The target was an immunity protein 35 domain-containing protein from Pseudonocardiaceae.

Target sequence: MNQQLTDDLRNVDFTTLVSRFVTDQAPRVFAVVVEYGEQTDAEIIGWGMELPCGAYMVTTDGRNQYVLTEPEHALRYVHSRTNTTPHLVWATPNPDK

Starting nanobody, numbered sequentially along the chain: QVQLQESGGGLVQAGGSLRLSCAVSGSDLRIRPGDWYRQAPGKQRELVASLSGIGRTKYADSVKGRFTITRDNAKNTVYLQMNSLKPEDTAVYYCHAVLSNGSFDPIDYDYWGQGTQVTVSS

In silico complex, binder last:
Amino acid sequence: MNQQLTDDLRNVDFTTLVSRFVTDQAPRVFAVVVEYGEQTDAEIIGWGMELPCGAYMVTTDGRNQYVLTEPEHALRYVHSRTNTTPHLVWATPNPDK
Amino acid sequence: QVQLQESGGGLVQAGGSLRLSCAVSGSDLRIRPGDWYRQAPGKQRELVASLSGIGRTKYADSVKGRFTITRDNAKNTVYLQMNSLKPEDTAVYYCHAVLSNGSFDPIDYDYWGQGTQVTVSS
């Protein structure tokens, strides 16, 4: 089908193909959130991404970064304070169904 | 030196509008909850509006439906939009905020601004 191949190639530019390529391989992104009190307030204190062999994260102030065996280990680095609870919150859905 | 700085006050006719701004100077600390208080001459300081870090709002009954508190996280600024202003709204308006450092060892600082005068004429 030469006409169909020609039309497909003409209608999809390289930038669009690269965007789809990146989207298909994008890692899952998570936030480290501290809850103040019991459902009183919260703050995002870190951001991370899941990688095939673990995770990478950075604090919101940009001053610390961590390489993790798995995303859930992020919470171990949050300094324990009275009346606070750390959470790991995914910004994107789990791609494994 | 870390300070909260209010702006946007002034003289306005009854029924008019003003927008107050509260920004952090002297630091990259972030506003987590931000609040507006006001104090009229001879009266106690009263809460006007509050905005938590996650976006929950609270308003004094006297201003509900007329005032709106918002935050621009990119500008690290809290706003008070004041509509349908009345002479009774005449006061010095103060910003109050908890500032945080966005780290895994969080530190919270409690600050007050210097105040901005709002005068509503008949």

Every structure described here, and every gain, loss or lack of change in binding, was computed rather than measured.

The first round made D108E in the binder's CDR3, where the aspartate only grazed the target's Y36 and R81. The mutation was predicted to render the binder stickier. The glutamate lay against Y36, probably because its extra methylene gave it the reach. The binder's P106 also gained contact with the target's V34, and its I107 with the target's R81. This became the running best.

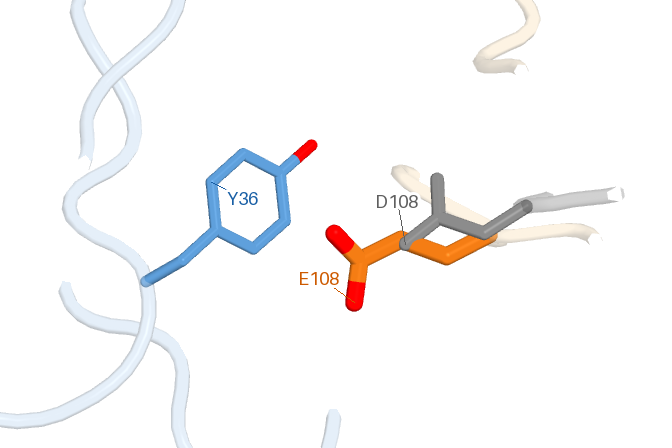
D108E beside the target's Y36, with the old side chain gray, the new one orange and target residues blue. The close-ups each come from a single predicted structure, whose polar contacts are dashed; the text goes by what most predictions agree on, which may be fewer bonds.

Round two introduced N101D at a CDR3 position that brushed the target's D61. It brought no real shift in predicted binding, and the running best stood. The aspartate stayed peripheral, perhaps too far out for its charge to matter. The binder's P106 picked up the target's Y36, while its F104 lost the target's Y66.

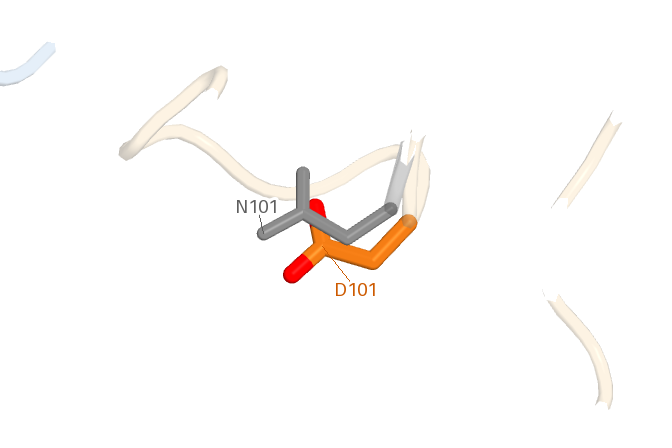
N101D, with no target residue near enough to draw.

Round three combined R32Y, F104T and D105W. In CDR1, R32 had rested against the target's Y36, D41 and E43, forming a salt bridge with D41. In CDR3, F104 had filled a largely hydrophobic pocket of the target's V32, I45, G46, M57, T59, Y66, Y77 and V78, with a backbone hydrogen bond to H79. D105 had touched the target's H79 and paired with R81. The modelled interaction was greatly weakened, and the variant was dropped. No reliable pose emerged. Losing the charge pairs and the pocket's aromatic ring could each have contributed.

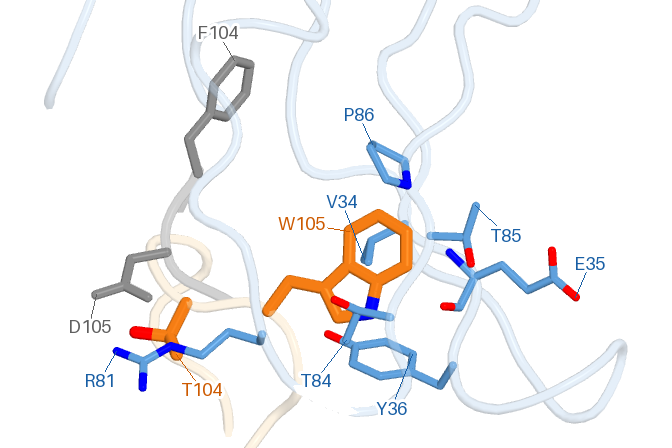
F104T and D105W laid onto the earlier design's pose, near the target's V34, Y36, R81 and T84.

Round four changed only the pocket-filling phenylalanine, with F104W. This left the binder less sticky in the prediction, and it was not kept. The complex could not be placed with confidence, suggesting that the pocket had little room for the larger indole.

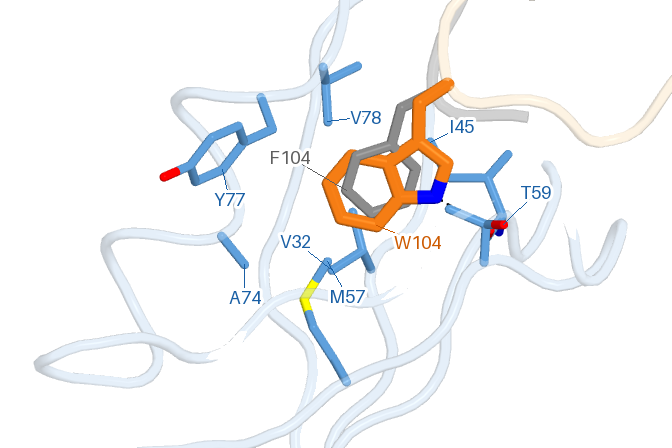
F104W among the target's V32, I45, M57, T59, Y77 and V78.

Round five paired D105R with P106V, replacing the partner of the target's R81 and a proline that lay against the target's V34 and R81. A steep decline in predicted binding followed, and both were discarded. The pose was uncertain. Charge reversal beside R81 may have turned attraction into repulsion, though the valine could also have loosened the loop.

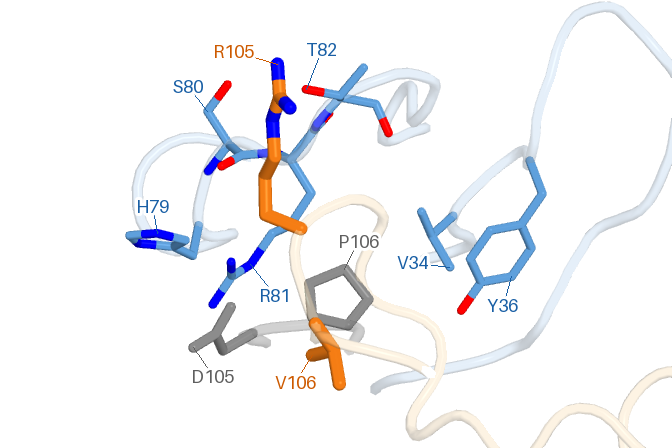
D105R and P106V laid onto the earlier design's pose, near the target's V34, Y36, H79 and R81.

Round six made R56E, S103P and P106L. R56, in CDR2, had hydrogen-bonded to the target's backbone at Q39 and T40. S103 had skimmed the target's I45 and D61, and P106 had met V34 and R81. The computed interaction was much weaker, so the running best remained. There was no dependable pose to inspect, but glutamate cannot donate arginine's hydrogen bonds, and relocating a proline might have reshaped CDR3.

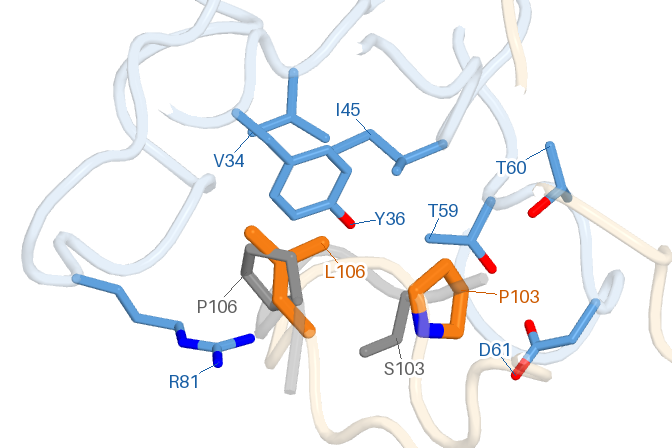
S103P and P106L near the target's V34, Y36, I45, D61 and R81.

Round seven returned to N101D, at the fringe of the target's D61, and added K58N at a CDR2 position without lasting target contact. The binder was predicted to be about as sticky as before, and neither was retained. Both residues stayed out of close contact, which probably explained their small effect, although the binder's F104 again lost the target's Y66.

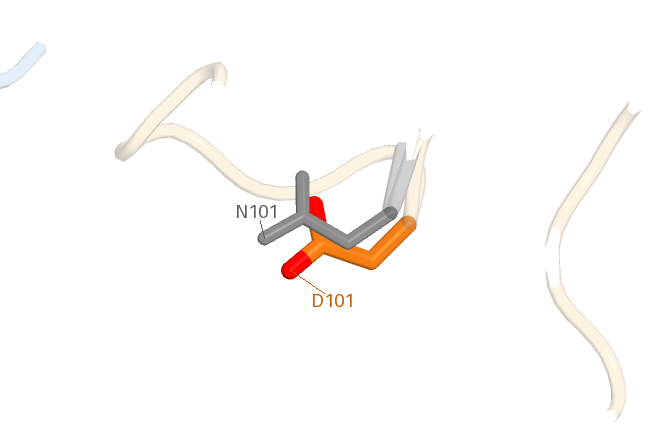
N101D, with no target residue within drawing range.

Round eight tested F104A, cutting the ring that occupied the target's pocket down to a methyl group. Predicted binding fell sharply, and the mutation was rejected. No trustworthy pose remained. Alanine presumably left the pocket empty, and this lone change marked F104 as a likely anchor.

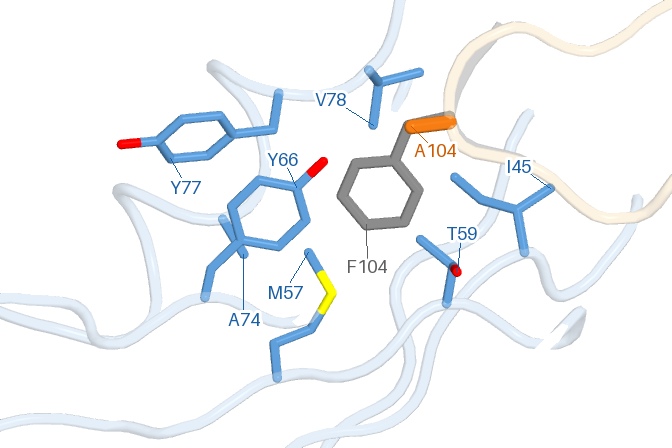
F104A facing the target's I45, M57, T59, Y66, Y77 and V78.

Round nine combined I54T and S103G. In CDR2, I54 had touched the target's A42 and bonded to D41 through its own backbone, while S103 lay loosely by the target's I45 and D61. The modelled interaction was weakened, and the pair was set aside. Both new residues kept the old contacts, which therefore did not explain the decline.

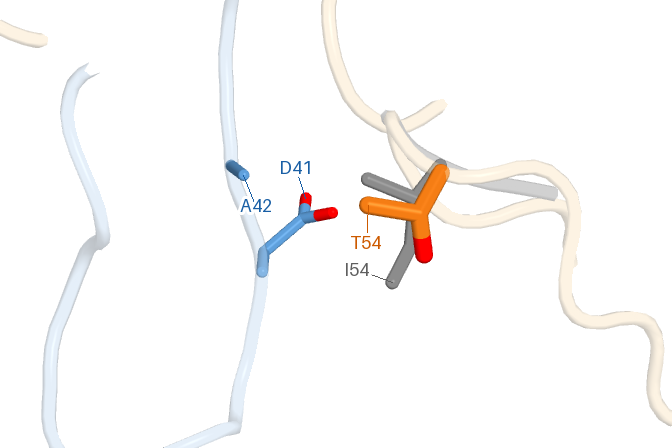
I54T beside the target's D41 and A42.

Round ten joined S103G to F104L, altering the pocket residue and its lightly engaged neighbor. The pair was expected to make the binder less sticky and was not adopted. The pose was unresolved. Leucine may have filled the pocket less well than a flat ring, but S103G had also featured in the previous decline.

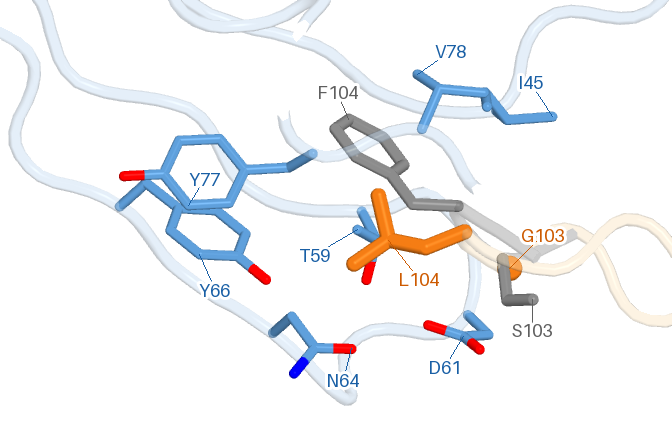
S103G and F104L near the target's I45, T59, D61, Y66, Y77 and V78.

Round eleven made R56N, S100N and G102H. R56 had bonded to the target's Q39 and T40 backbone, S100 to the target's E43, and G102, backbone to backbone, to the target's T60 and D61. The result was a large drop in predicted binding, leaving the running best in place. No convincing pose was found. The asparagines may have misplaced the hydrogen bonds, or histidine may have crowded a close backbone approach.

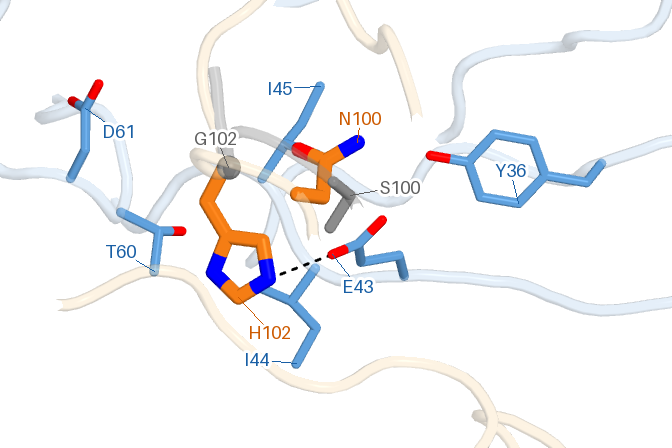
S100N and G102H near the target's E43, I45, T60 and D61.

Round twelve brought together P33I, K58N and N101T. P33, in CDR1, had only grazed the target's D41, K58 had no steady partner, and N101 had brushed the target's D61. The computed interaction was greatly strengthened, making this the running best. The contacts were essentially unchanged and offered no explanation. Altered loop conformations were one possibility, but no mutation could be credited alone.

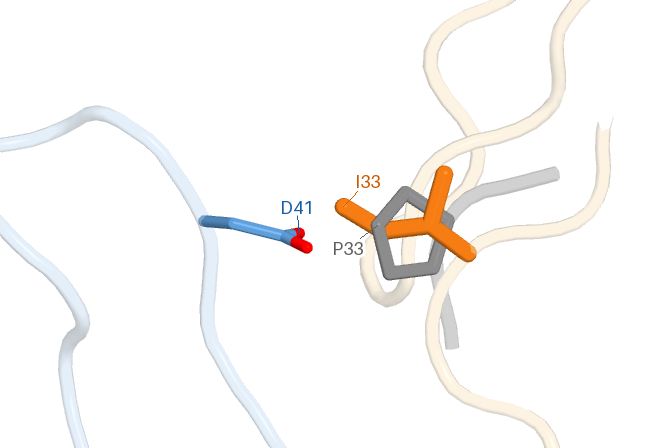
P33I beside the target's D41.

Round thirteen tried D28T and P106I. D28, in CDR1, had formed a salt bridge with the target's R63, and P106 now lay against the target's V34, Y36 and R81. The binder came out about equally sticky in the prediction, and the running best was unchanged. Threonine scarcely reached R63. Isoleucine met the target's V34, Y36, I45, V78 and S80 and made a backbone bond with H79, while the binder's D105 and I107 lost their packing against H79 and R81, respectively. Gains and losses may have cancelled.

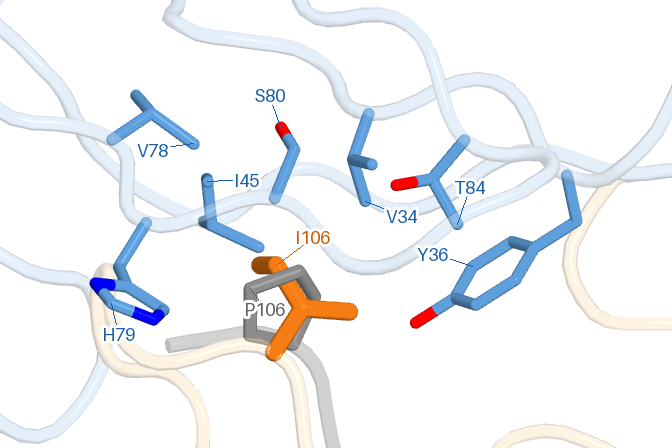
P106I among the target's V34, Y36, I45, V78, H79 and S80.

Round fourteen made I33K and T101E, at positions still marginal to the target's D41 and D61, respectively. Predicted binding improved, and both were carried forward. Neither new residue made firm contact, though the binder's P106 gained the target's T84. Lysine near the acidic D41 might have helped at a distance, but the contacts did not settle the cause.

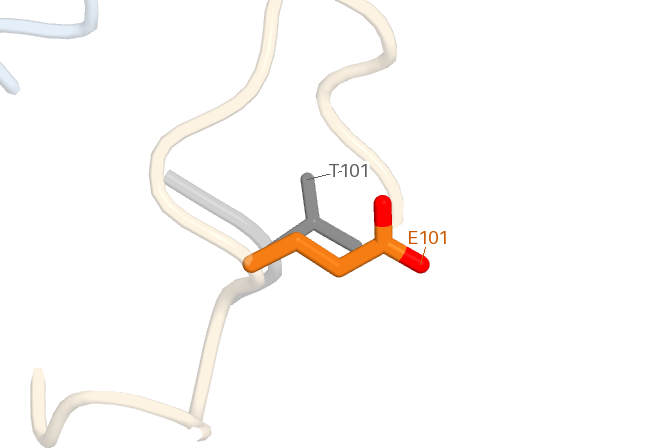
T101E, with no target residue close enough to show.

Round fifteen repeated D28T and P106I on the new running best, where D28 still paired with the target's R63 and P106 touched the target's V34, Y36, H79, R81 and T84. The modelled interaction was weakened, and the pair was dropped. The R63 salt bridge vanished again. Isoleucine met V34, Y36, V78 and R81, bonding to R81 through its backbone. The binder's D105 traded its R81 salt bridge for a backbone bond and lost H79, and the binder's I107 lost R81. Giving up this further charge pair may have tipped the balance.

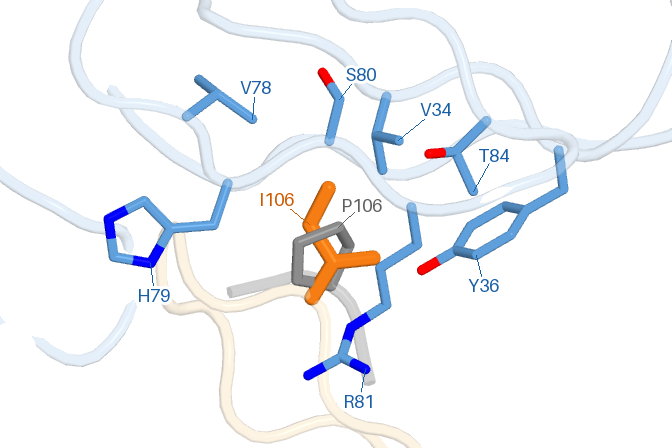
P106I among the target's V34, Y36, V78 and R81.

Round sixteen combined R32Y and G53R. R32 had lain against the target's Y36 and E43 and paired with D41, to which the backbone of CDR2's G53 also bonded. The binder was predicted to be far less sticky, and the variant was discarded. Its pose could not be established. Tyrosine removed the charge facing D41, and arginine may have been too bulky for the glycine's place.

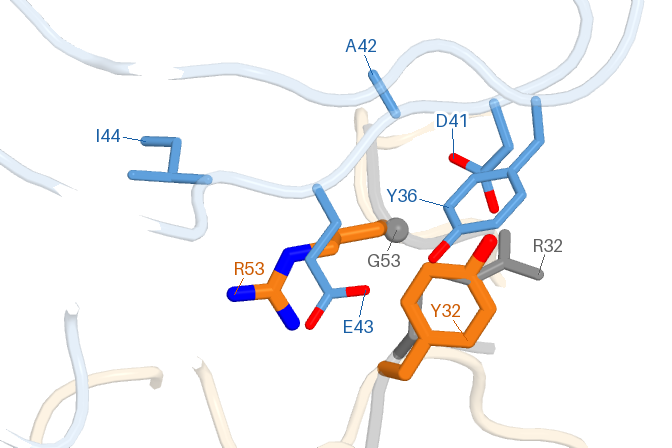
R32Y and G53R near the target's Y36, D41, A42 and E43.

The best design overall came from round fourteen and differed from the start by P33K, K58N, N101E and D108E. It had a confidently modelled interface and far better predicted binding.

Final sequence: QVQLQESGGGLVQAGGSLRLSCAVSGSDLRIRKGDWYRQAPGKQRELVASLSGIGRTNYADSVKGRFTITRDNAKNTVYLQMNSLKPEDTAVYYCHAVLSEGSFDPIEYDYWGQGTQVTVSS

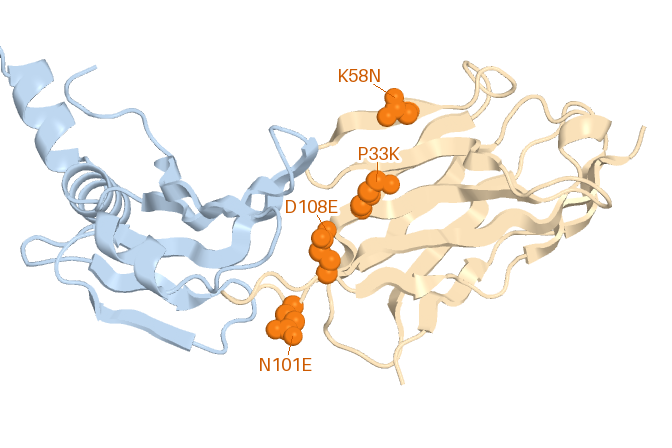
The final complex, with the target pale blue, the binder pale orange and the side chains changed from the start as orange spheres.

For this target, the predictions favored phenylalanine at binder position 104 to fill the hydrophobic pocket, where both tryptophan and alanine fared worse. They also favored glutamate over aspartate at 108, reaching the target's Y36.

Evidence elsewhere came from combined mutations and was less decisive. It supported keeping the binder's R32 opposite the target's D41, D105 opposite R81 and D28 opposite R63, with R56 and S100 as hydrogen-bond donors. Glycines at binder positions 53 and 102 suited close backbone contacts, isoleucine was worth keeping at 54, and proline was the safest choice at 106. Resizing the pocket residue, breaking charge pairs and enlarging those glycines were the changes to avoid. The predicted room for improvement lay at the margins, among binder positions 33, 58, 101 and 108.